# Mutating a nanobody against an HTH dtxR-type protein

The target is an HTH dtxR-type domain-containing protein from Haloferacaceae.

Target sequence: MGQLPRYLVAICELERCHGSPVPTGSVATELGRSPSTTTEMIQRLEDEGLVVYERYAGVSLTPEGERKAAELTHTFETLCTFCRDILQLEDYEAEAMRLTGSVSPVVADRLEATLLE

Starting nanobody, numbered sequentially along the chain: QLQLVESGGGLVQAGGSLRLSCTASGSVSGMGWFRQGPGKEREFVAYIGVFLGSKYYADSVKGRFTISRDNAKNTLYLQMNSLKSEDTAVYYCAAERPYSPELDVWGKGTRVTVSS

Here is the predicted structure of the unmutated complex.
Amino acid sequence: MGQLPRYLVAICELERCHGSPVPTGSVATELGRSPSTTTEMIQRLEDEGLVVYERYAGVSLTPEGERKAAELTHTFETLCTFCRDILQLEDYEAEAMRLTGSVSPVVADRLEATLLE
Amino acid sequence: QLQLVESGGGLVQAGGSLRLSCTASGSVSGMGWFRQGPGKEREFVAYIGVFLGSKYYADSVKGRFTISRDNAKNTLYLQMNSLKSEDTAVYYCAAERPYSPELDVWGKGTRVTVSS
Repeated sequence: MGQLPRYLVAICELERCHGSPVPTGSVATELGRSPSTTTEMIQRLEDEGLVVYERYAGVSLTPEGERKAAELTHTFETLCTFCRDILQLEDYEAEAMRLTGSVSPVVADRLEATLLE
Repeated sequence: QLQLVESGGGLVQAGGSLRLSCTASGSVSGMGWFRQGPGKEREFVAYIGVFLGSKYYADSVKGRFTISRDNAKNTLYLQMNSLKSEDTAVYYCAAERPYSPELDVWGKGTRVTVSS
């Protein structure tokens, strides 16, 4: 999974804790990245319509950003279960992370419905 | 109908410990604990995300409370140590449904009373 989606999911999880908006410093700390890199990624997410960046206040998810974050999270969970329980991989979280972003929510839903129940 | 059922609340002396449990009746994604003290607004306590394996805590409980989750039992836990009178509250379990953009399922709560 690419770096930009990691920022989106981190903002979503931090929103559960901080409420909205989420301080950009908290995002940087969570991901172990510099403030400048973090701001650049947040601006890219804003350009895609996934967040609203408010200088000096923080970052908030848009409705589309929330939907996309939830989609990525569920796809990752489904792939973890598949890799662990069906494929019996030892490093199943790393494999699920590699697959997330390439496996569509439709495929993940079918895996869950047919194999993981 | 997806339900969250909390248990483990009760009366405890300051400095003591309690362990709260929350069992989900169906599939959930991220899960967390919130609390509402007498005359106060509901506040965040702890959250466990699924991505990156992250556990998040309110500053007031860091080092004293530990959130954990047993996926096989579909159960969320909150271990509360070194309890203070300020921790007196109704504790609520909350969860995200799969594909949900928010914490949209809430339990009825379990009462914790910390006496001096």

All structures and outcomes described here are computed predictions, and none has been measured.

## Val28His/Phe51Leu

The binder's Val28, in CDR1, grazes target Glu77, while Phe51, in CDR2, rests against target Met1, Val9, Thr73, Phe76 and Met97. Against the starting design, this pair is predicted to make a poorer binder and is dropped. Leu51 trades Thr73 for target Leu72 and loses a backbone hydrogen bond to target Glu13, while His28 stays peripheral. Leucine may fill this largely hydrophobic patch less well, though neither mutation is tested alone.

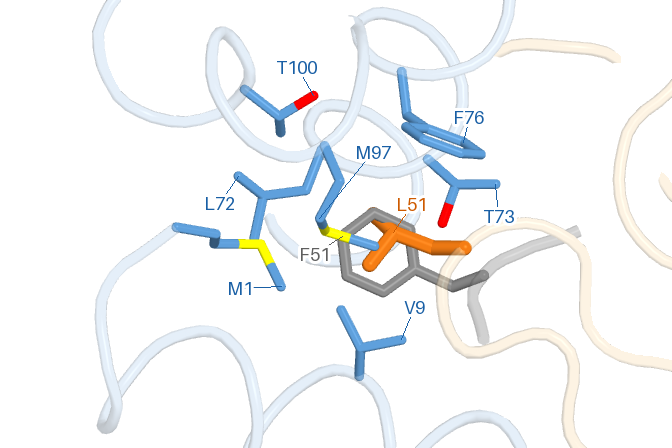
Phe51Leu, with the old side chain gray, the new one orange, and target residues including Met1, Val9, Phe76 and Met97 blue. In every panel, a dashed line is a polar contact in that particular model; the description keeps to bonds found in a majority of the models.

## Gly49Gln

The binder's Gly49 lightly touches target Glu13. Predicted affinity following Gly49Gln turns out much lower, so glycine stays. The candidate has no reliable binding geometry, perhaps because a long side chain cannot fit so close to the target helix.

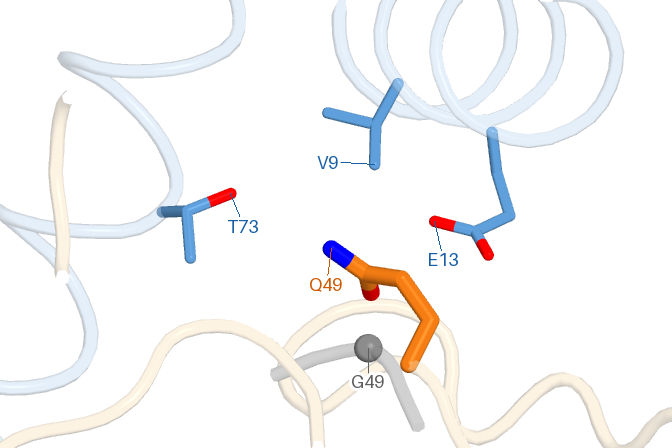
Gly49Gln near target Val9, Glu13 and Thr73.

## Tyr56His

The binder's Tyr56 hydrogen-bonds to target Glu13 and Glu30 and lies against Leu14 and Cys17. With Tyr56His, modelled binding holds roughly steady, and the running best stands. His56 keeps only the Leu14 and Cys17 contacts, suggesting that the hydrogen bonds add little.

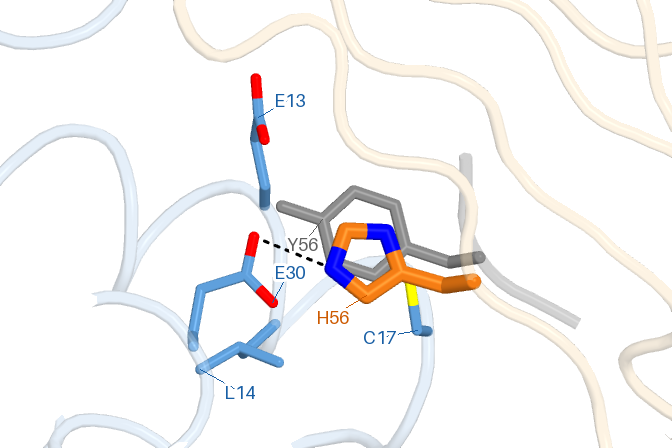
Tyr56His beside target Glu13, Leu14, Cys17 and Glu30.

## Ser54Lys/Tyr99His

The binder's Ser54 hydrogen-bonds to target Glu30, while Tyr99, in CDR3, contacts target Glu71, His74 and Asp109. Once both mutations are in the sequence, affinity is expected to be higher, and this candidate becomes the running best. Lys54 forms a salt bridge with Glu30, and His99 draws back to His74, hydrogen-bonding to it. Charge pairing is a plausible cause, but either mutation could be responsible.

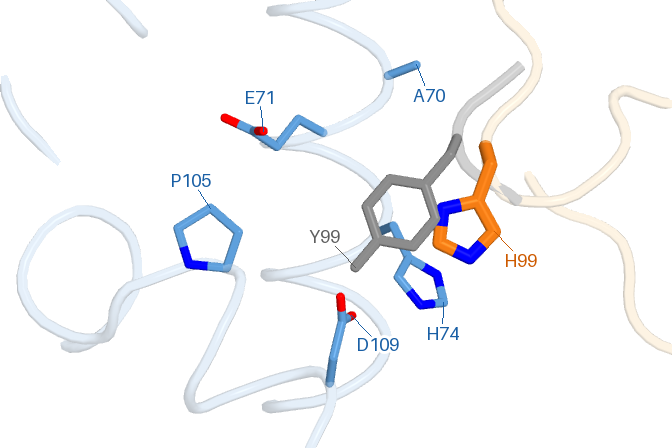
Tyr99His near target Glu71, His74 and Asp109.

## Ser29Gly/Phe51Leu

The binder's Ser29 hydrogen-bonds to target Glu77, and Phe51 occupies the hydrophobic patch. Against the running best, the pair is predicted to give a far poorer binder and is discarded. Gly29 cannot keep that bond, Leu51 leaves target Thr73, and the binder's Lys54 loses its salt bridge. These losses may add up.

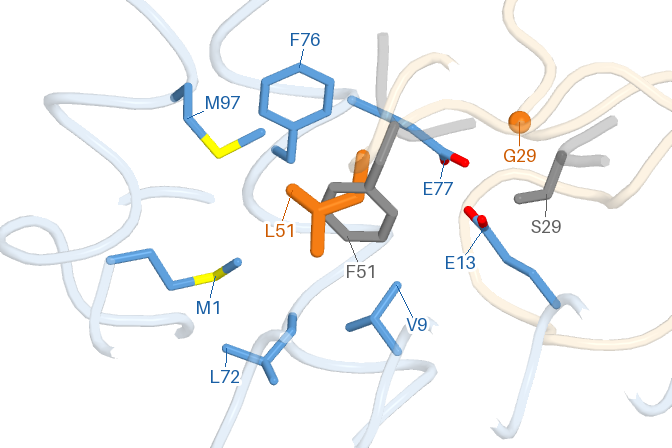
Ser29Gly/Phe51Leu with target Val9, Phe76, Glu77 and Met97.

## Leu103Val

The binder's Leu103, late in CDR3, leans on target Arg16. Computed affinity following Leu103Val turns out much lower, so leucine stays. No dependable complex emerges; the shorter, beta-branched valine may fail to reach Arg16 or may distort the loop.

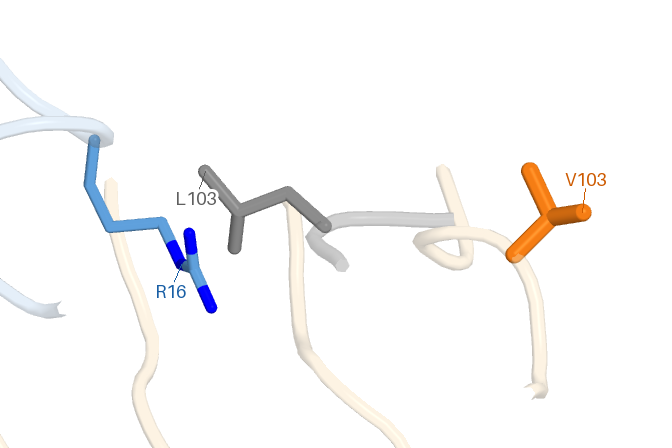
Leu103Val, laid onto the earlier design's pose, beside target Arg16.

## Phe51Ile

The binder's Phe51 spreads its ring across the patch around target Phe76. With Phe51Ile, predicted binding weakens, and phenylalanine is retained. Ile51 keeps most neighbours but loses target Thr73 and the backbone bond to Glu13, suggesting that shape matters as well as hydrophobicity.

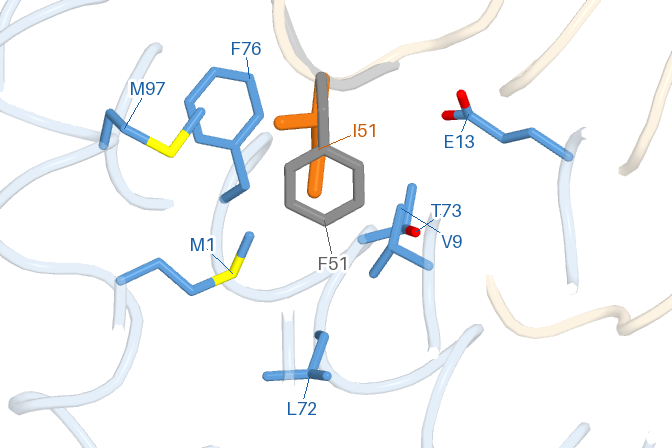
Phe51Ile among target Met1, Val9, Thr73, Phe76 and Met97.

## Gly53Asn/Tyr56Phe

The binder's Gly53 makes no lasting target contact, while Tyr56 hydrogen-bonds to target Glu13 and Glu30. Once this pair is in place, expected affinity is lower, and neither mutation is kept. Phe56 preserves the packing without the hydrogen bonds, and Asn53 remains unengaged. The cost could lie in the missing hydroxyl or in altered loop geometry.

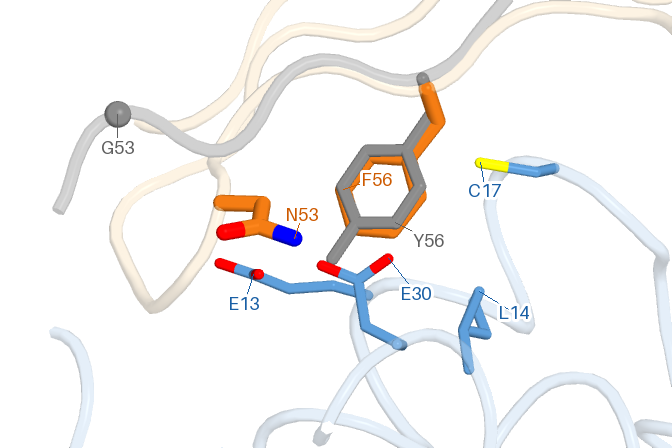
Gly53Asn/Tyr56Phe with target Glu13, Leu14, Cys17 and Glu30.

## Val50Met/Pro101His

The binder's Val50 sits against target Thr73, Phe76 and Glu77, with a backbone bond to Glu13. Its Pro101 touches target Glu66, with a backbone bond to Arg16. The pair is predicted to give a much poorer binder than the running best, which stands. Met50 loses the Glu13 bond, and His101 additionally reaches target Arg67. Extra bulk may strain the fit, but these modest changes hardly explain so large a drop.

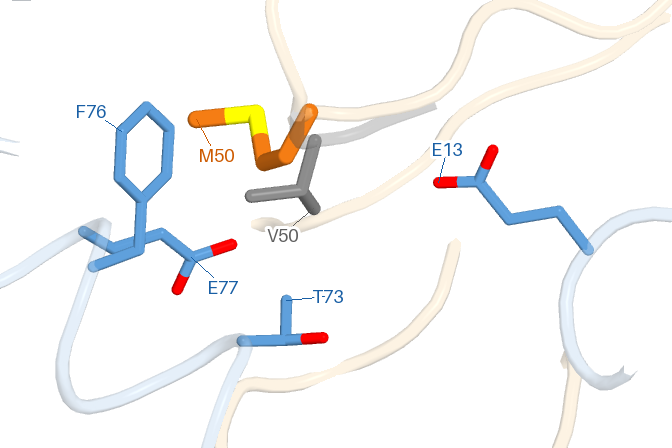
Val50Met beside target Glu13, Thr73, Phe76 and Glu77.

## Tyr56Phe

This mutation removes only the hydroxyl that the binder's Tyr56 offers to target Glu13 and Glu30. Predicted affinity turns out essentially unchanged, and tyrosine stays. Phe56 keeps the ring contacts, so the hydroxyl seems dispensable. That implicates Gly53Asn in the earlier loss, possibly because the turn needs glycine's backbone freedom.

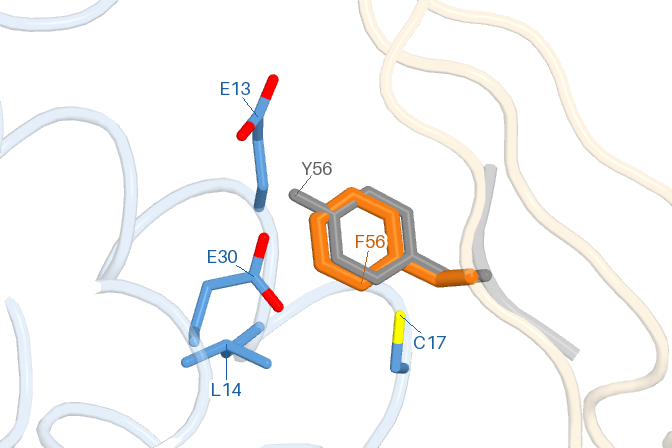
Tyr56Phe against target Glu13, Leu14, Cys17 and Glu30.

## Pro101Ser/Glu102Tyr

The binder's Pro101 contacts target Arg16 and Glu66, while Glu102 only brushes Arg16. With these mutations, modelled binding improves, giving a new running best. Ser101 and Tyr102 make the same contacts as their predecessors, so the interface does not explain the gain.

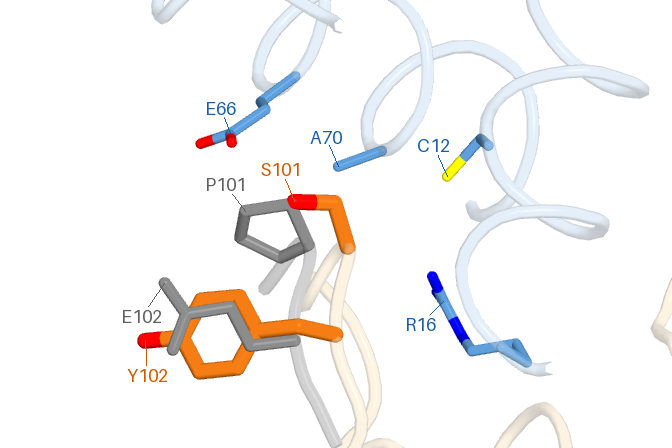
Pro101Ser/Glu102Tyr near target Cys12, Arg16, Glu66 and Ala70.

## Phe51Ile alongside Ser101 and Tyr102

In the updated binder, Phe51 still covers the hydrophobic patch. Once Phe51Ile is in the sequence, affinity is again expected to be lower, and the mutation is dropped. This time Ile51 keeps all the ring's neighbours and adds target Leu72. A flat aromatic ring probably fits this surface more closely than a branched chain does.

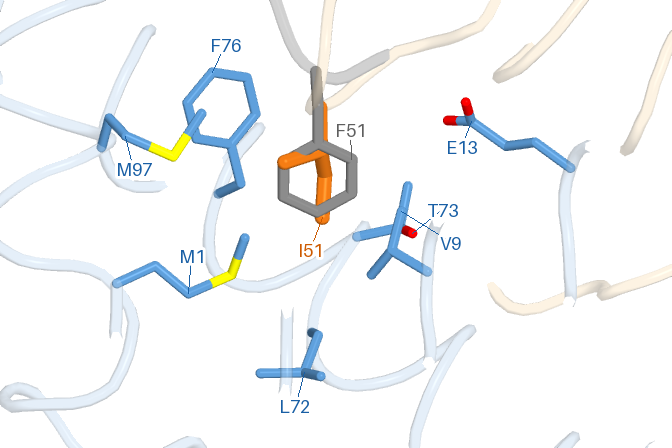
Phe51Ile with target Val9, Leu72, Thr73, Phe76 and Met97.

## Ser29Arg/Tyr56His

The binder's Ser29 hydrogen-bonds to target Glu77, and Tyr56 to target Glu13 and Glu30. Against the running best, this candidate is predicted to be a far poorer binder and is set aside. Arg29 leaves Glu77 for target Ala70, Thr73 and His74, while His56 keeps only target Cys17 and Glu30. Since Tyr56His is neutral in the starting design, arginine is the likelier cause.

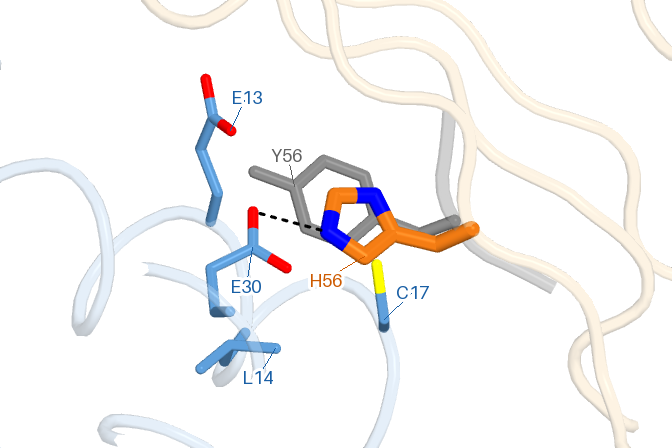
Tyr56His near target Glu13, Leu14, Cys17 and Glu30.

## Val50Pro/His99Tyr

The binder's Val50 bonds through its backbone to target Glu13, and His99 rests on target His74. Computed affinity following these mutations turns out about the same, so the running best stands. Pro50 lacks a backbone NH and loses that bond, but neighbouring Phe51 gains one to Glu13, and Tyr99 hydrogen-bonds to target His74 and Asp109. Gains and losses may cancel.

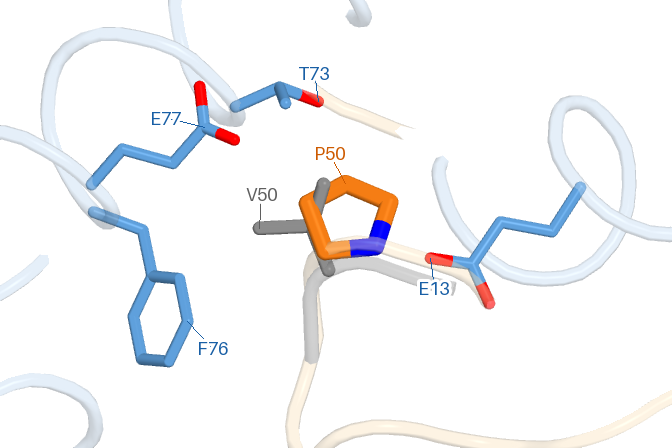
Val50Pro beside target Glu13, Thr73, Phe76 and Glu77.

## Ser29Lys/Ser101Tyr

The binder's Ser29 engages target Glu77, while Ser101 contacts target Arg16 and Glu66. With this pair, predicted binding weakens sharply, and both serines stay. Lys29 touches Glu77 without hydrogen-bonding to it, and Tyr101 shifts to target Arg67 and Ala70, giving up the backbone bond to Arg16. Both replacements may be too large for the original geometry.

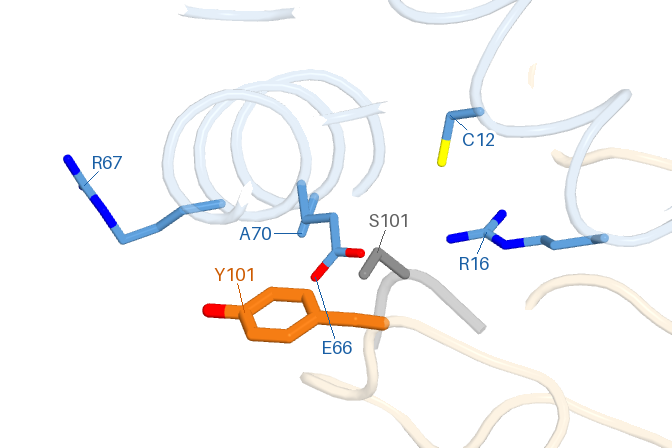
Ser101Tyr among target Arg16, Glu66, Arg67 and Ala70.

## Gly49Ala/Ser101Arg

The binder's Gly49 skims target Glu13, and Ser101 lies by target Arg16 and Glu66. Once both are replaced, expected affinity is much lower, and the candidate is discarded. Ala49 presses on Glu13, which loses its packing against the binder's Tyr47. Arg101 forms salt bridges with target Glu15 and Glu66 but approaches the positive Arg16. Crowding, repulsion or both may outweigh the new charge pairs.

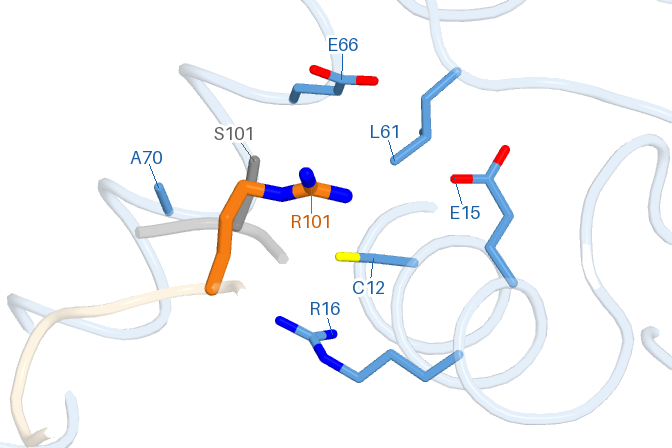
Ser101Arg near target Glu15, Arg16, Glu66 and Ala70.

## Ser29Lys

Here only the binder's Ser29, the hydrogen-bond partner of target Glu77, changes. Against the running best, Ser29Lys is predicted to leave a poorer binder and is not kept. Lys29 lies along Glu77 without forming a salt bridge and bonds to target Thr73 instead. A short hydroxyl apparently suits this spot better. The steeper fall with Ser29Lys/Ser101Tyr suggests that Tyr101 carries its own cost.

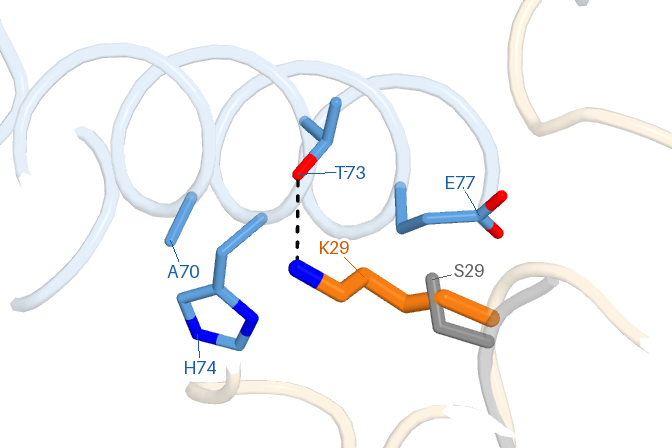
Ser29Lys beside target Ala70, Thr73, His74 and Glu77.

## Glu96Leu

The binder's Glu96, early in CDR3, forms a salt bridge with target Arg16. Predicted affinity following Glu96Leu turns out higher, making this the running best. Leu96 still lies against Arg16. Nearby, the binder's Phe44 reaches target His18, and its Tyr47 replaces Tyr56 in hydrogen-bonding to target Glu13. Leucine may cover arginine's aliphatic stem while avoiding the cost of stripping water from a carboxylate.

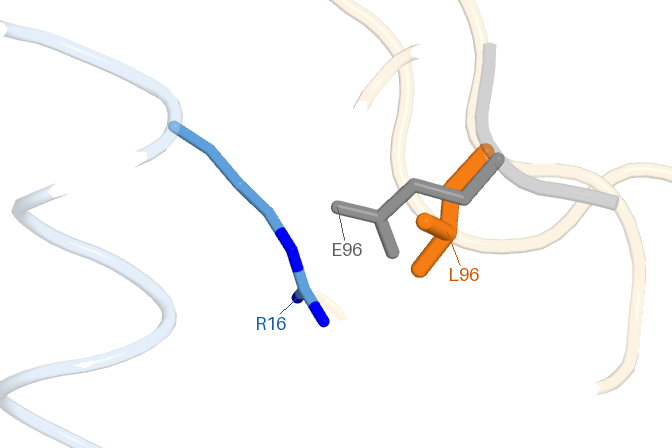
Glu96Leu against target Arg16.

## Ser54Lys/Glu96Leu/Tyr99His/Pro101Ser/Glu102Tyr

The best design overall carries these mutations and is predicted to bind far better than the starting nanobody, with a confidently modelled interface.

Final sequence: QLQLVESGGGLVQAGGSLRLSCTASGSVSGMGWFRQGPGKEREFVAYIGVFLGKKYYADSVKGRFTISRDNAKNTLYLQMNSLKSEDTAVYYCAALRPHSSYLDVWGKGTRVTVSS

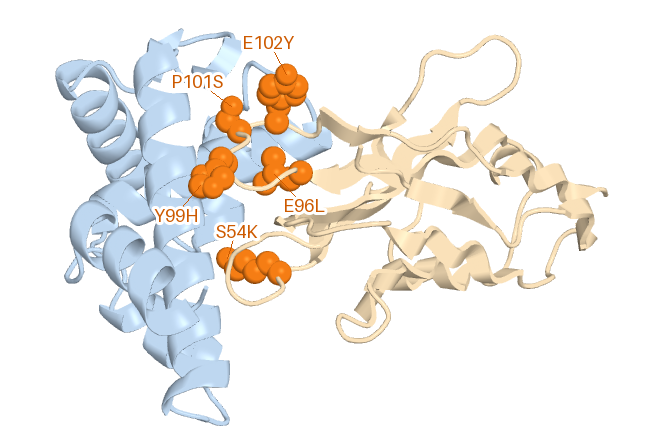
The whole final complex, with the target pale blue, the binder pale orange, and side chains that differ from the start as orange spheres.

## What this target wants from a binder

The predictions favor an aromatic ring at binder position 51, on the patch formed by target Met1, Val9, Thr73, Phe76 and Met97, with the binder's Val50 and Leu52 packing alongside. Around target Arg16, they favor nonpolar cover from Leu96 and Leu103, the ring of Tyr47, and a backbone hydrogen bond from position 101, where serine does well when paired with Tyr102.

Among polar contacts, they favor the short Ser29 facing target Glu77 and, as a pair, Lys54 by target Glu30 with His99 on target His74. Binder position 56 accepts several rings against target Leu14 and Cys17 and needs no hydroxyl.

The same predictions argue against long basic residues at binder position 29, branched aliphatic residues at 51, and shortening Leu103. Gly49 and probably Gly53 are best left as glycine. Bulky residues at 101 appear only in much poorer candidates, though always with a second mutation. Throughout, size and fit seem a better guide to predicted affinity than added salt bridges.